The target is small ribosomal subunit protein bS18m from Agaricomycetidae.

Target sequence: MSRMDHMIRTKPRQVAKTSRQARKTDIFYQLGIDPLSMATNASVLSEYVTEMGLIKPRLITNLTVKSQRKIGKAIRRARMMGVLPIFHKLWA

Starting nanobody binder, numbered sequentially along the chain: EVQLVESGGGQVETGGSLRLSCQASGSILSLTLVAWFRQRPGKEREFVATIFLRTGTLTYGSSVKGRFTISRDNAKSTVYLQMNSLKPEDTAVYYCYAFRRLLGSWGQGTQVTVSS

Backbone model:
């Protein structure tokens, strides 16, 4: 009881990776792929969008700043082109 | 976290062929992509090939296009790299890489040596 409570499981505040750290986790950097080229690949883009359709922040994506900006652009482009699935209510 | 085990490396003469295997824990159908990278002596790790598992799309590095082929066997949870027309500059440690849920995993690497 008290010892379990003293060992509080509150997670430390998460911080975005530094530029150097993010290069190691940024698949676009690692693969040498321009994130804008993913505008036609909905399966890749869906990894960077929440269930509510919001673009995930760098704290979650672990992308470099450059890749983050470009993947956001690719997502918006994919939606305008109809490539990214549009979440519709049941009647749609 | 997915675990990856590479195999199939070794020594081969110029013009020869090798097939690398990368076996993943669990189903590869749950992965976003699997890729091969290589690290040549004294060089940074470089991209070789990738397969996007949901679309089946394949992408190759320019230095290996036309000579290397990436493929998969879903039943064996394995991705392959068929390396043909090998050259001495293909000598490297080859690494398998998998990406899922915004997390990447690396295999241990397998040495490929191409003798002249």
């Amino acid at each position: 009881m008290s010892r379990m409570d003293h060992m509080i499981r509150t997670k430390p505040r998460q911080v975005a990776k530094t530029s150097r750290q993010a290069r190691k986790t940024d698949i676009f950097y690692q693969l040498g792929i321009d994130p804008l080229s993913m505008a036609t690949n909905a399966s890749v883009l869906s990894e960077y969008v929440t269930e509510m359709g919001l673009i995930k922040p760098r704290l979650i994506t672990n992308l470099t700043v450059k890749s983050q900006r470009k993947i956001g652009k690719a997502i918006r482009r994919a939606r305008m082109m109809g490539v990214l699935p549009i979440f519709h209510k049941l009647w749609a | 976290e997915v675990q990856l085990v590479e195999s199939g490396g070794g020594q081969v003469e110029t013009g020869g062929s090798l097939r690398l295997s990368c076996q993943a824990s669990g189903s590869i159908l749950s992965l976003t992509l699997v890729a091969w990278f290589r690290q040549r002596p004294g060089k940074e790790r470089e991209f070789v090939a990738t397969i996007f598992l949901r679309t089946g799309t394949l992408t190759y590095g320019s230095s290996v296009k036309g000579r290397f082929t990436i493929s998969r066997d879903n039943a064996k949870s394995t991705v392959y790299l068929q390396m043909n027309s090998l050259k001495p500059e293909d000598t490297a440690v080859y690494y398998c890489y998998a990406f899922r849920r915004l997390l990447g995993s690396w295999g241990q690497g397998t040495q490929v040596t191409v003798s002249s």

All structures, and the effect of every swap on binding, are computed predictions rather than measurements.

## Variant 1: F52Y, Y97L

The binder is changed by F52Y in CDR2, where Phe52 rests against target Ile33, Met38 and Val44, and Y97L in CDR3, where Tyr97 meets target Ile27. What follows for predicted binding is severe impairment. No reliable complex emerges. A hydroxyl may suit the nonpolar patch around Phe52 poorly, but either swap could be responsible.

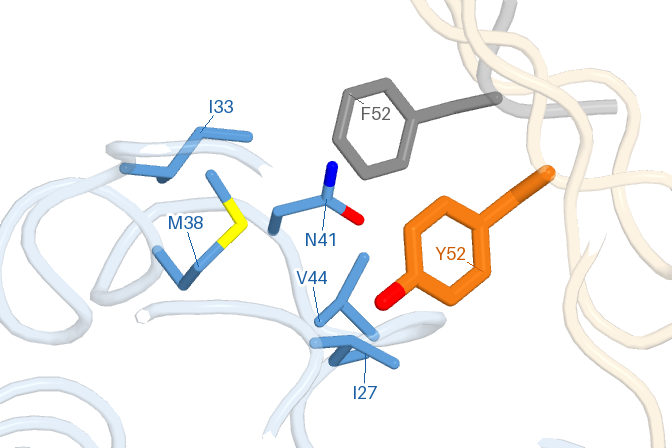
F52Y is shown near target Ile33, Met38 and Val44, with the old side chain gray, the new one orange and target residues blue. Dashes in these pictures mark polar contacts in a single prediction; some don't hold up in repeat predictions, and the text doesn't count them.

## Variant 2: F52Q, F99Y

Binder Phe52 covers the nonpolar patch, and Phe99 in CDR3 lies against target Ile27 and Glu47. With F52Q and F99Y, modelled binding gets much worse. The binder's placement is uncertain, though added polarity at two packing positions is a plausible cause.

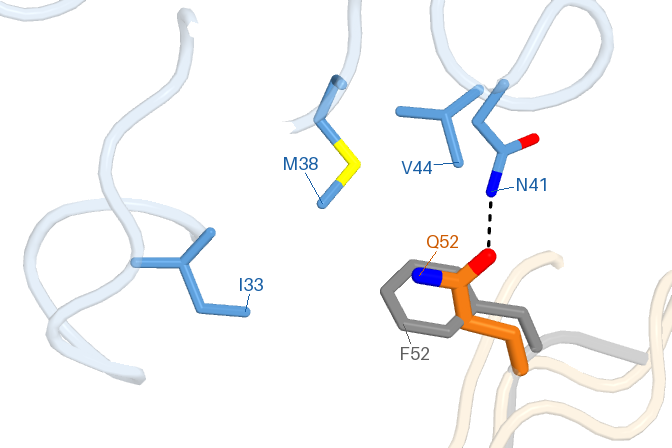
F52Q is shown with target Ile33, Met38, Asn41 and Val44.

## Variant 3: F52M, F99E

F52M and F99E remove the binder's rings from the Met38 patch and from Ile27 and Glu47 of the target. Introducing them greatly decreases predicted affinity. There is no dependable structure to inspect, but the new glutamate could be repelled by target Glu47.

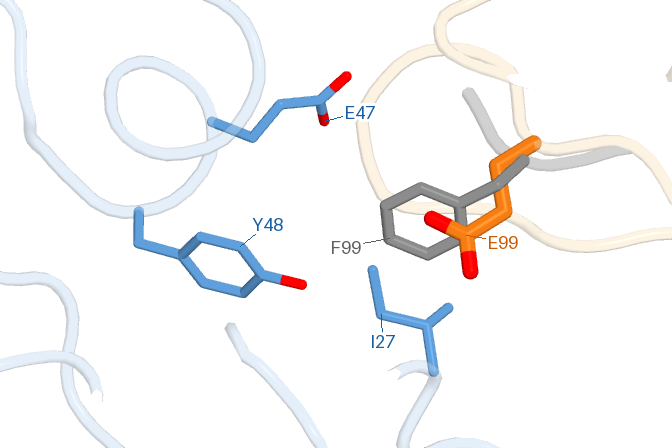
F99E is laid onto the parent's pose beside target Ile27, Glu47 and Tyr48.

## Variant 4: F52V, F99T

F52V and F99T put small, branched residues in place of the same rings, which contact target Val44 and Ile27, respectively. The predicted outcome is a large loss of affinity. Docking is unresolved, perhaps because the shorter side chains cannot reach those surfaces.

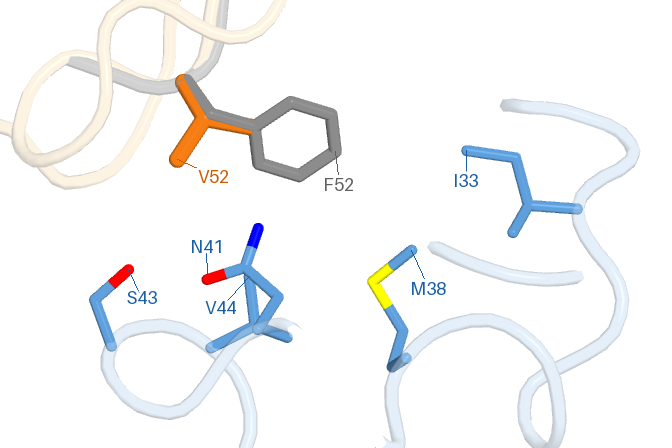
F52V is laid onto the parent's pose near target Ile33, Met38 and Val44.

## Variant 5: R54L, L102I

Binder Arg54 in CDR2 touches target Ser43, while Leu102 in CDR3 nestles against target Glu47, Tyr48 and Ile60 and hydrogen-bonds to Glu47 through its backbone. Expected binding after R54L and L102I is far worse than that of the parent sequence. New contacts cannot be assigned. Isoleucine's branching near the backbone may spoil the fit, or the missing arginine may matter.

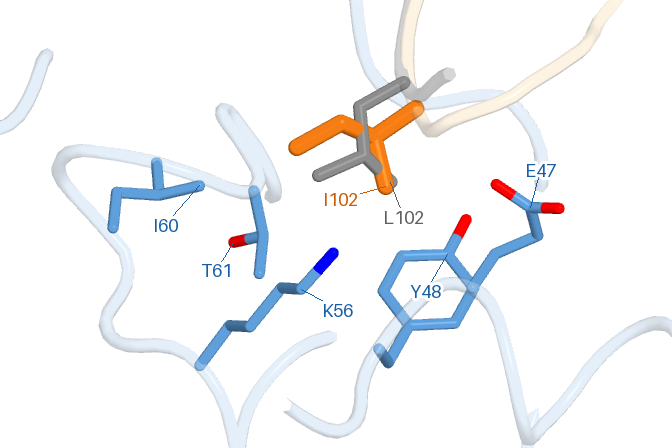
L102I is shown with target Glu47, Tyr48, Lys56, Ile60 and Thr61.

## Variant 6: T55Y, G104Q

The binder is changed by T55Y in CDR2, where Thr55 only grazes target Asn41, and G104Q in CDR3, where Gly104 has no lasting target contact. What follows for predicted binding is enhancement. Tyr55 now lies against Asn41, and Gln104 hydrogen-bonds to the backbone of target Lys24. Both longer side chains appear to extend the interface, though their contributions cannot be separated. This variant becomes the parent sequence.

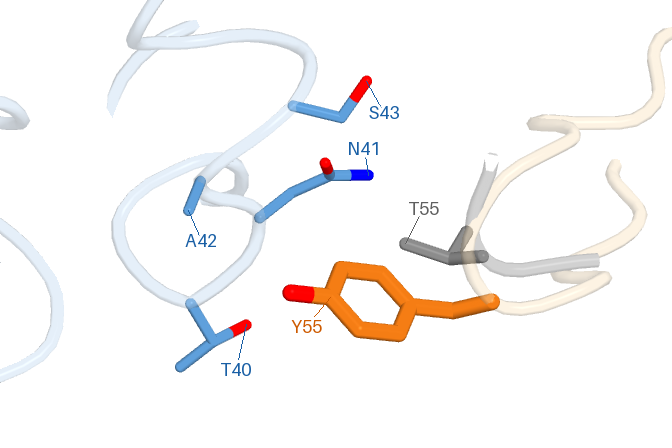
T55Y is shown with target Thr40, Asn41, Ala42 and Ser43.

## Variant 7: L53I, L103R

Neither binder Leu53 in CDR2 nor Leu103 in CDR3 touches the target consistently. With L53I and L103R, modelled binding gets better. The new residues also lack steady contacts, and binder Leu33 loses its packing against target Leu31, so the contacts do not explain the gain. Both swaps are carried forward.

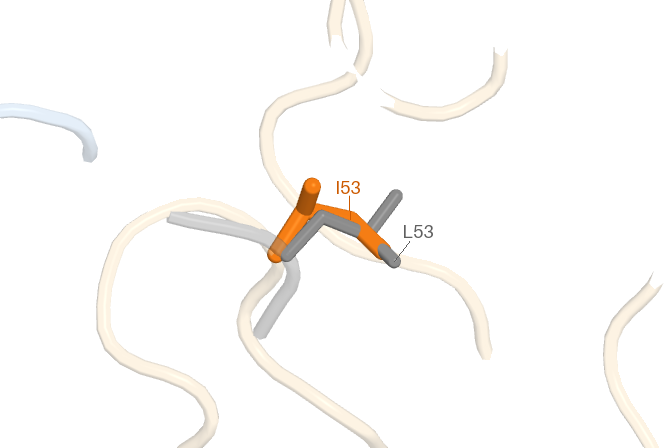
L53I is shown with no target residue close enough to draw.

## Variant 8: F99Y, R101S

F99Y alters the ring lying against target Ile27 and Glu47, and R101S replaces a CDR3 arginine whose backbone hydrogen-bonds to Glu47. Introducing them sharply decreases computed affinity. Binder Ser101 keeps the backbone bond, while Tyr99 stays on Ile27 and trades its Glu47 packing for a hydrogen bond to target Tyr48. That bond may not repay the cost of accommodating a hydroxyl, although R101S could contribute.

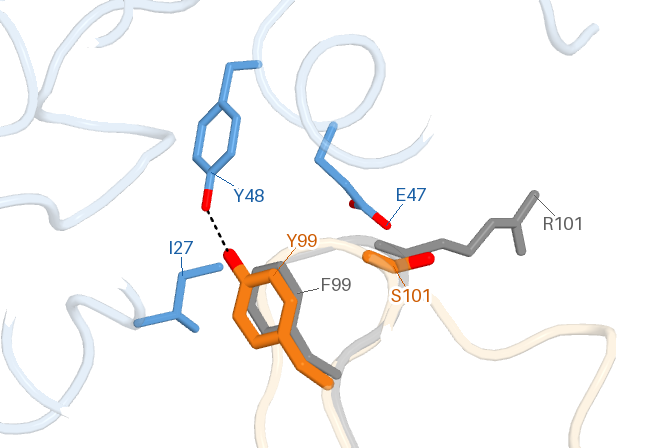
F99Y and R101S are shown with target Ile27, Glu47 and Tyr48.

## Variant 9: F52L, Q104Y

F52L replaces the ring spanning target Ile33, Met38 and Val44, and Q104Y replaces the glutamine bonded to the backbone of target Lys24. The predicted outcome is a large loss of affinity. Binder Leu52 reaches only Met38, Tyr104 leans on target Thr25 without the hydrogen bond, and binder Arg54 gains contact with target Trp91. The new packing apparently cannot make up for what is lost.

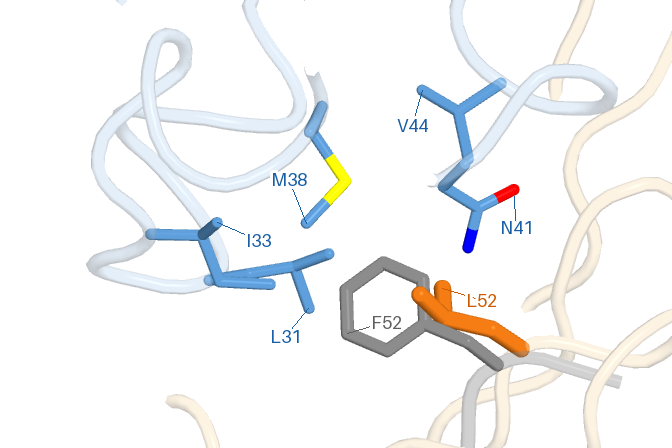
F52L is shown with target Leu31, Ile33, Met38, Asn41 and Val44.

## Variant 10: Y97K, F99Y

In the parent sequence, Tyr97 only brushes target Ile27 and Gln30, while Phe99 contacts target Ile27 and Glu47. Expected binding after Y97K and F99Y is far worse than the parent's. Lys97 hydrogen-bonds to Gln30, and binder Gln104 shifts its bond from the backbone of target Lys24 to that of Thr25. Tyr99 again loses the Glu47 packing, which casts suspicion on F99Y without isolating it.

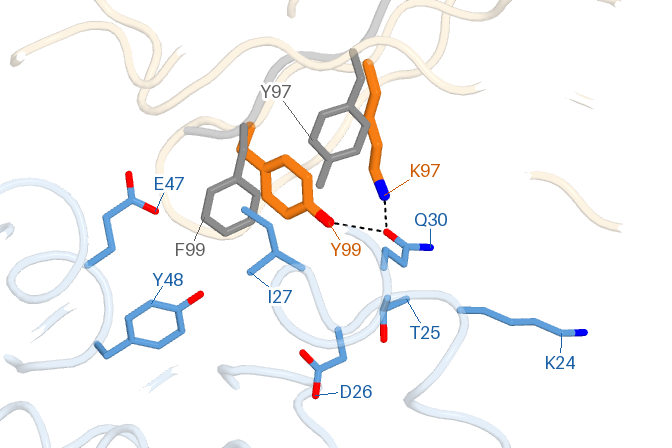
F99Y and Y97K are shown near target Ile27, Gln30, Glu47 and Tyr48.

## Variant 11: Y97N, R101N

The binder is changed by Y97N, at the tyrosine skimming target Ile27 and Gln30, and R101N, at the arginine whose backbone bonds to target Glu47. What follows for predicted binding is enhancement. Asn97 has only a glancing contact with Ile27, and Asn101 preserves the backbone bond. Binder Gln104 moves its bond from the backbone of target Lys24 to that of Thr25 and settles against Ile27, possibly using room vacated by the tyrosine. Both swaps join the parent sequence.

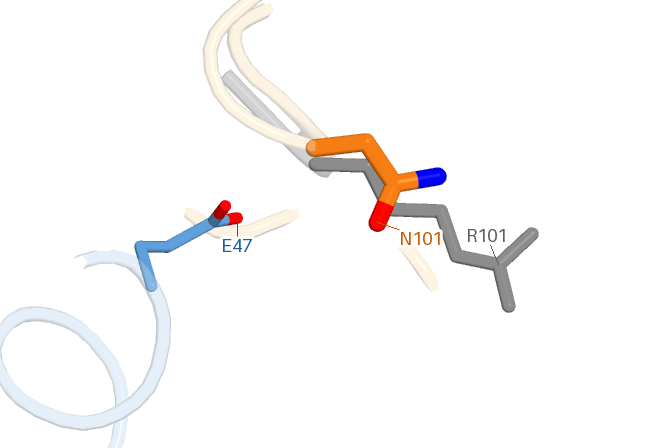
R101N is shown with target Glu47.

## Variant 12: F52E, R54T

Binder Phe52 covers target Ile33, Met38 and Val44, and Arg54 touches target Ser43. With F52E and R54T, modelled binding gets worse. Glu52 leaves the nonpolar patch for target Asn41 and a hydrogen bond to Ser43, while Thr54 both touches and hydrogen-bonds to Ser43. These polar contacts may partly offset the lost hydrophobic packing.

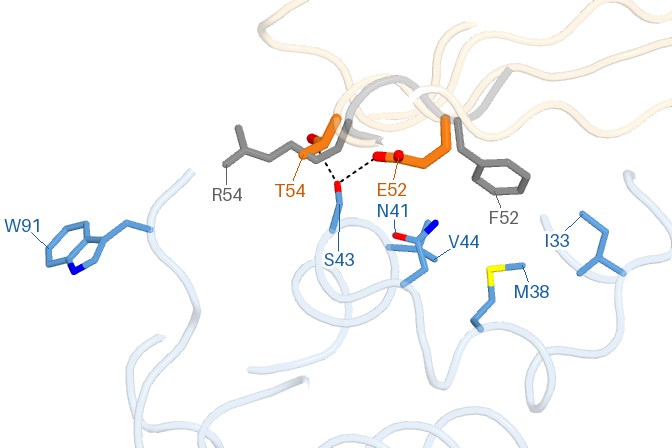
F52E and R54T are shown near target Ile33, Met38, Asn41, Ser43 and Val44.

## Variant 13: L33T, Y55S

L33T shortens a CDR1 leucine resting on target Ile27, and Y55S removes the ring lying against target Asn41. Introducing them greatly decreases predicted affinity. The binder finds no trustworthy placement, plausibly because two small polar residues leave both surfaces uncovered.

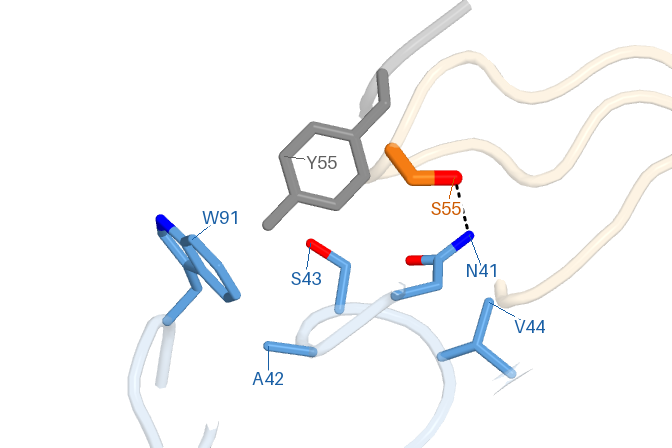
Y55S is shown near target Asn41, Ala42, Ser43 and Val44.

## Variant 14: T32F, Q104L

Binder Thr32 in CDR1 sits against target Val44 and Glu47 and hydrogen-bonds to the latter. Binder Gln104 touches target Ile27 and bonds to Gln30 and the Thr25 backbone. For T32F with Q104L, the predicted outcome is a large loss of affinity. The resulting geometry is uncertain, but neither new side chain can hydrogen-bond, and phenylalanine may be too bulky for the threonine's site.

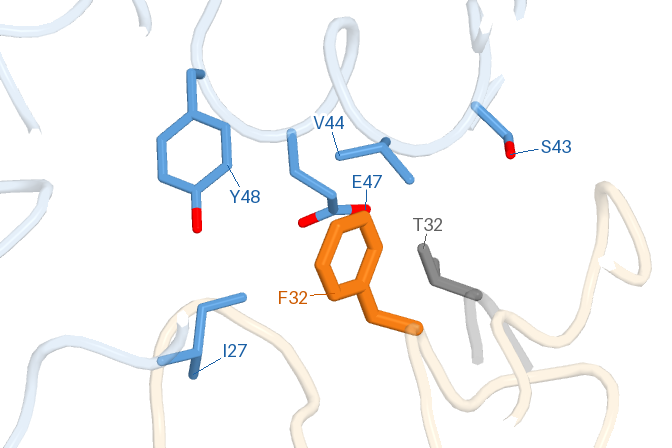
T32F is shown near target Ile27, Val44, Glu47 and Tyr48.

## Variant 15: Y55T, L102M

Binder Tyr55 lies against target Asn41, and Leu102 against target Glu47, Tyr48 and Ile60. Expected binding after Y55T and L102M is worse than that of the parent sequence. The restored Thr55 hardly reaches Asn41. Met102 keeps the backbone bond to Glu47 and the contacts with Glu47 and Tyr48, but exchanges Ile60 for target Lys56 and Thr61. Either change in packing could account for the decline.

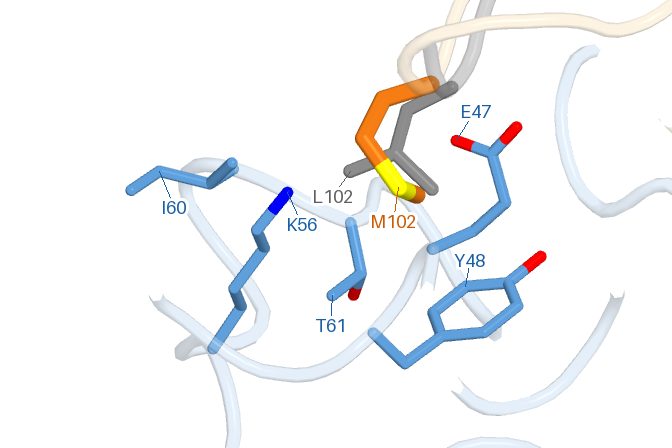
L102M is shown with target Glu47, Tyr48, Lys56, Ile60 and Thr61.

## Variant 16: T50K, L102K

The binder is changed by T50K in CDR2, where Thr50 touches target Leu31, and L102K, at the leucine beside target Glu47, Tyr48 and Ile60. What follows for predicted binding is severe impairment. No credible arrangement is found. Burying charge at either packing site is probably costly, even with Glu47 nearby.

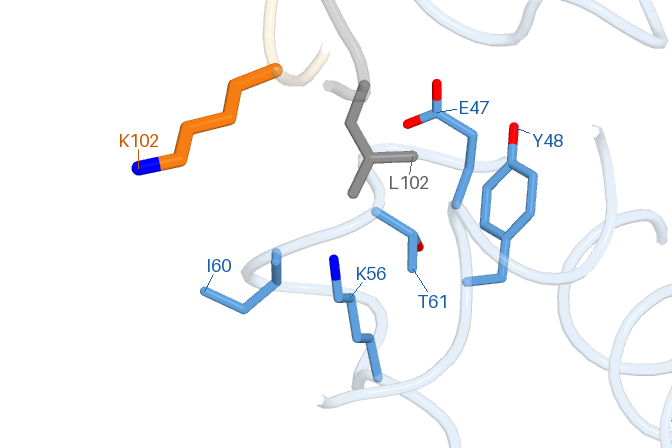
L102K is laid onto the parent's pose near target Glu47, Tyr48, Lys56 and Ile60.

## Variant 17: N101G, Q104E

Binder Asn101 bonds through its backbone to target Glu47, and Gln104 engages target Thr25, Ile27 and Gln30. With N101G and Q104E, modelled binding gets much worse. The complex is too uncertain to read. Glycine may loosen CDR3, and glutamate lacks the amide with which glutamine can donate hydrogen bonds.

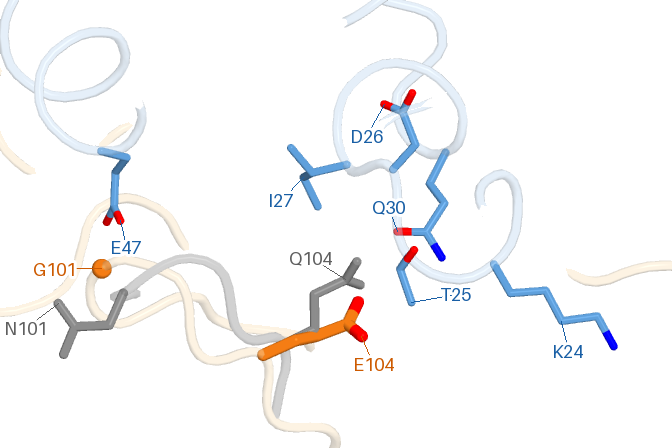
Q104E and N101G are laid onto the parent's pose near target Thr25, Ile27, Gln30 and Glu47.

## Variant 18: F52L, N97R

F52L replaces the ring on target Ile33, Met38 and Val44, and N97R enlarges a residue that just brushes target Ile27. Introducing them sharply decreases computed affinity. Binder Leu52 again retains only Met38. Arg97 hydrogen-bonds to target Gln30 and binder Leu33 regains target Leu31, but binder Gln104 loses both Ile27 and Gln30. Leucine seems to underfill the patch, and arginine may displace the glutamine.

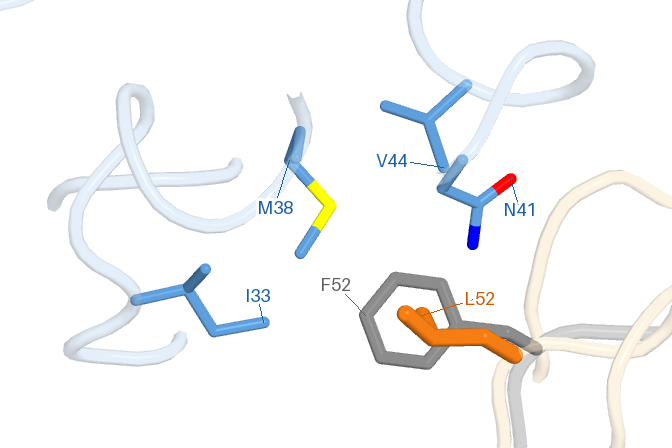
F52L is shown with target Ile33, Met38, Asn41 and Val44.

## Final design

The best design is variant 11, which carries L53I, T55Y, Y97N, R101N, L103R and G104Q. It is predicted to bind far better than the starting nanobody, with a confidently modelled interface.

Final sequence: EVQLVESGGGQVETGGSLRLSCQASGSILSLTLVAWFRQRPGKEREFVATIFIRYGTLTYGSSVKGRFTISRDNAKSTVYLQMNSLKPEDTAVYYCNAFRNLRQSWGQGTQVTVSS

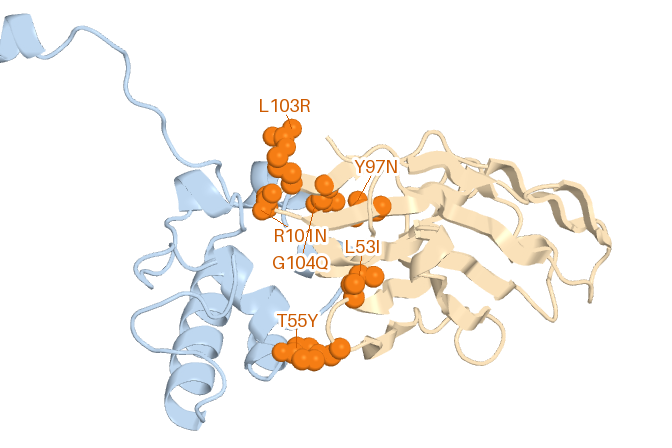
The final complex is shown with the target pale blue, the binder pale orange and the side chains that differ from the start as orange spheres.

## What the predictions favor

Because every variant carries two swaps, preferences at single positions remain inferences. The predictions favor a hydrophobic core on the binder: Phe52 across target Ile33, Met38 and Val44, Phe99 against target Ile27 and Glu47, and Leu102 against target Glu47, Tyr48 and Ile60. Binder Leu33 adds packing on target Ile27, while Thr50 and the untested framework residues Phe37 and Phe47 meet target Leu31.

Around this core, they favor hydrogen bonds to target Glu47 from the binder's small, polar Thr32 and its backbone at positions 101 and 102. They also favor a tyrosine ring at binder position 55 to reach target Asn41, and a neutral glutamine at 104 to engage target Thr25, Ile27 and Gln30, accompanied by a compact asparagine at binder position 97. The binder's Ile53 and Arg103 come with a predicted gain that contacts do not explain.

The predictions argue against replacing binder Phe52, Phe99 or Leu102, even conservatively, and against charge at the packing sites, bulk at position 32, small residues at 55, long basic residues at 97 and loss of the amide at 104. In these variants, a new hydrogen bond never makes up for lost core packing.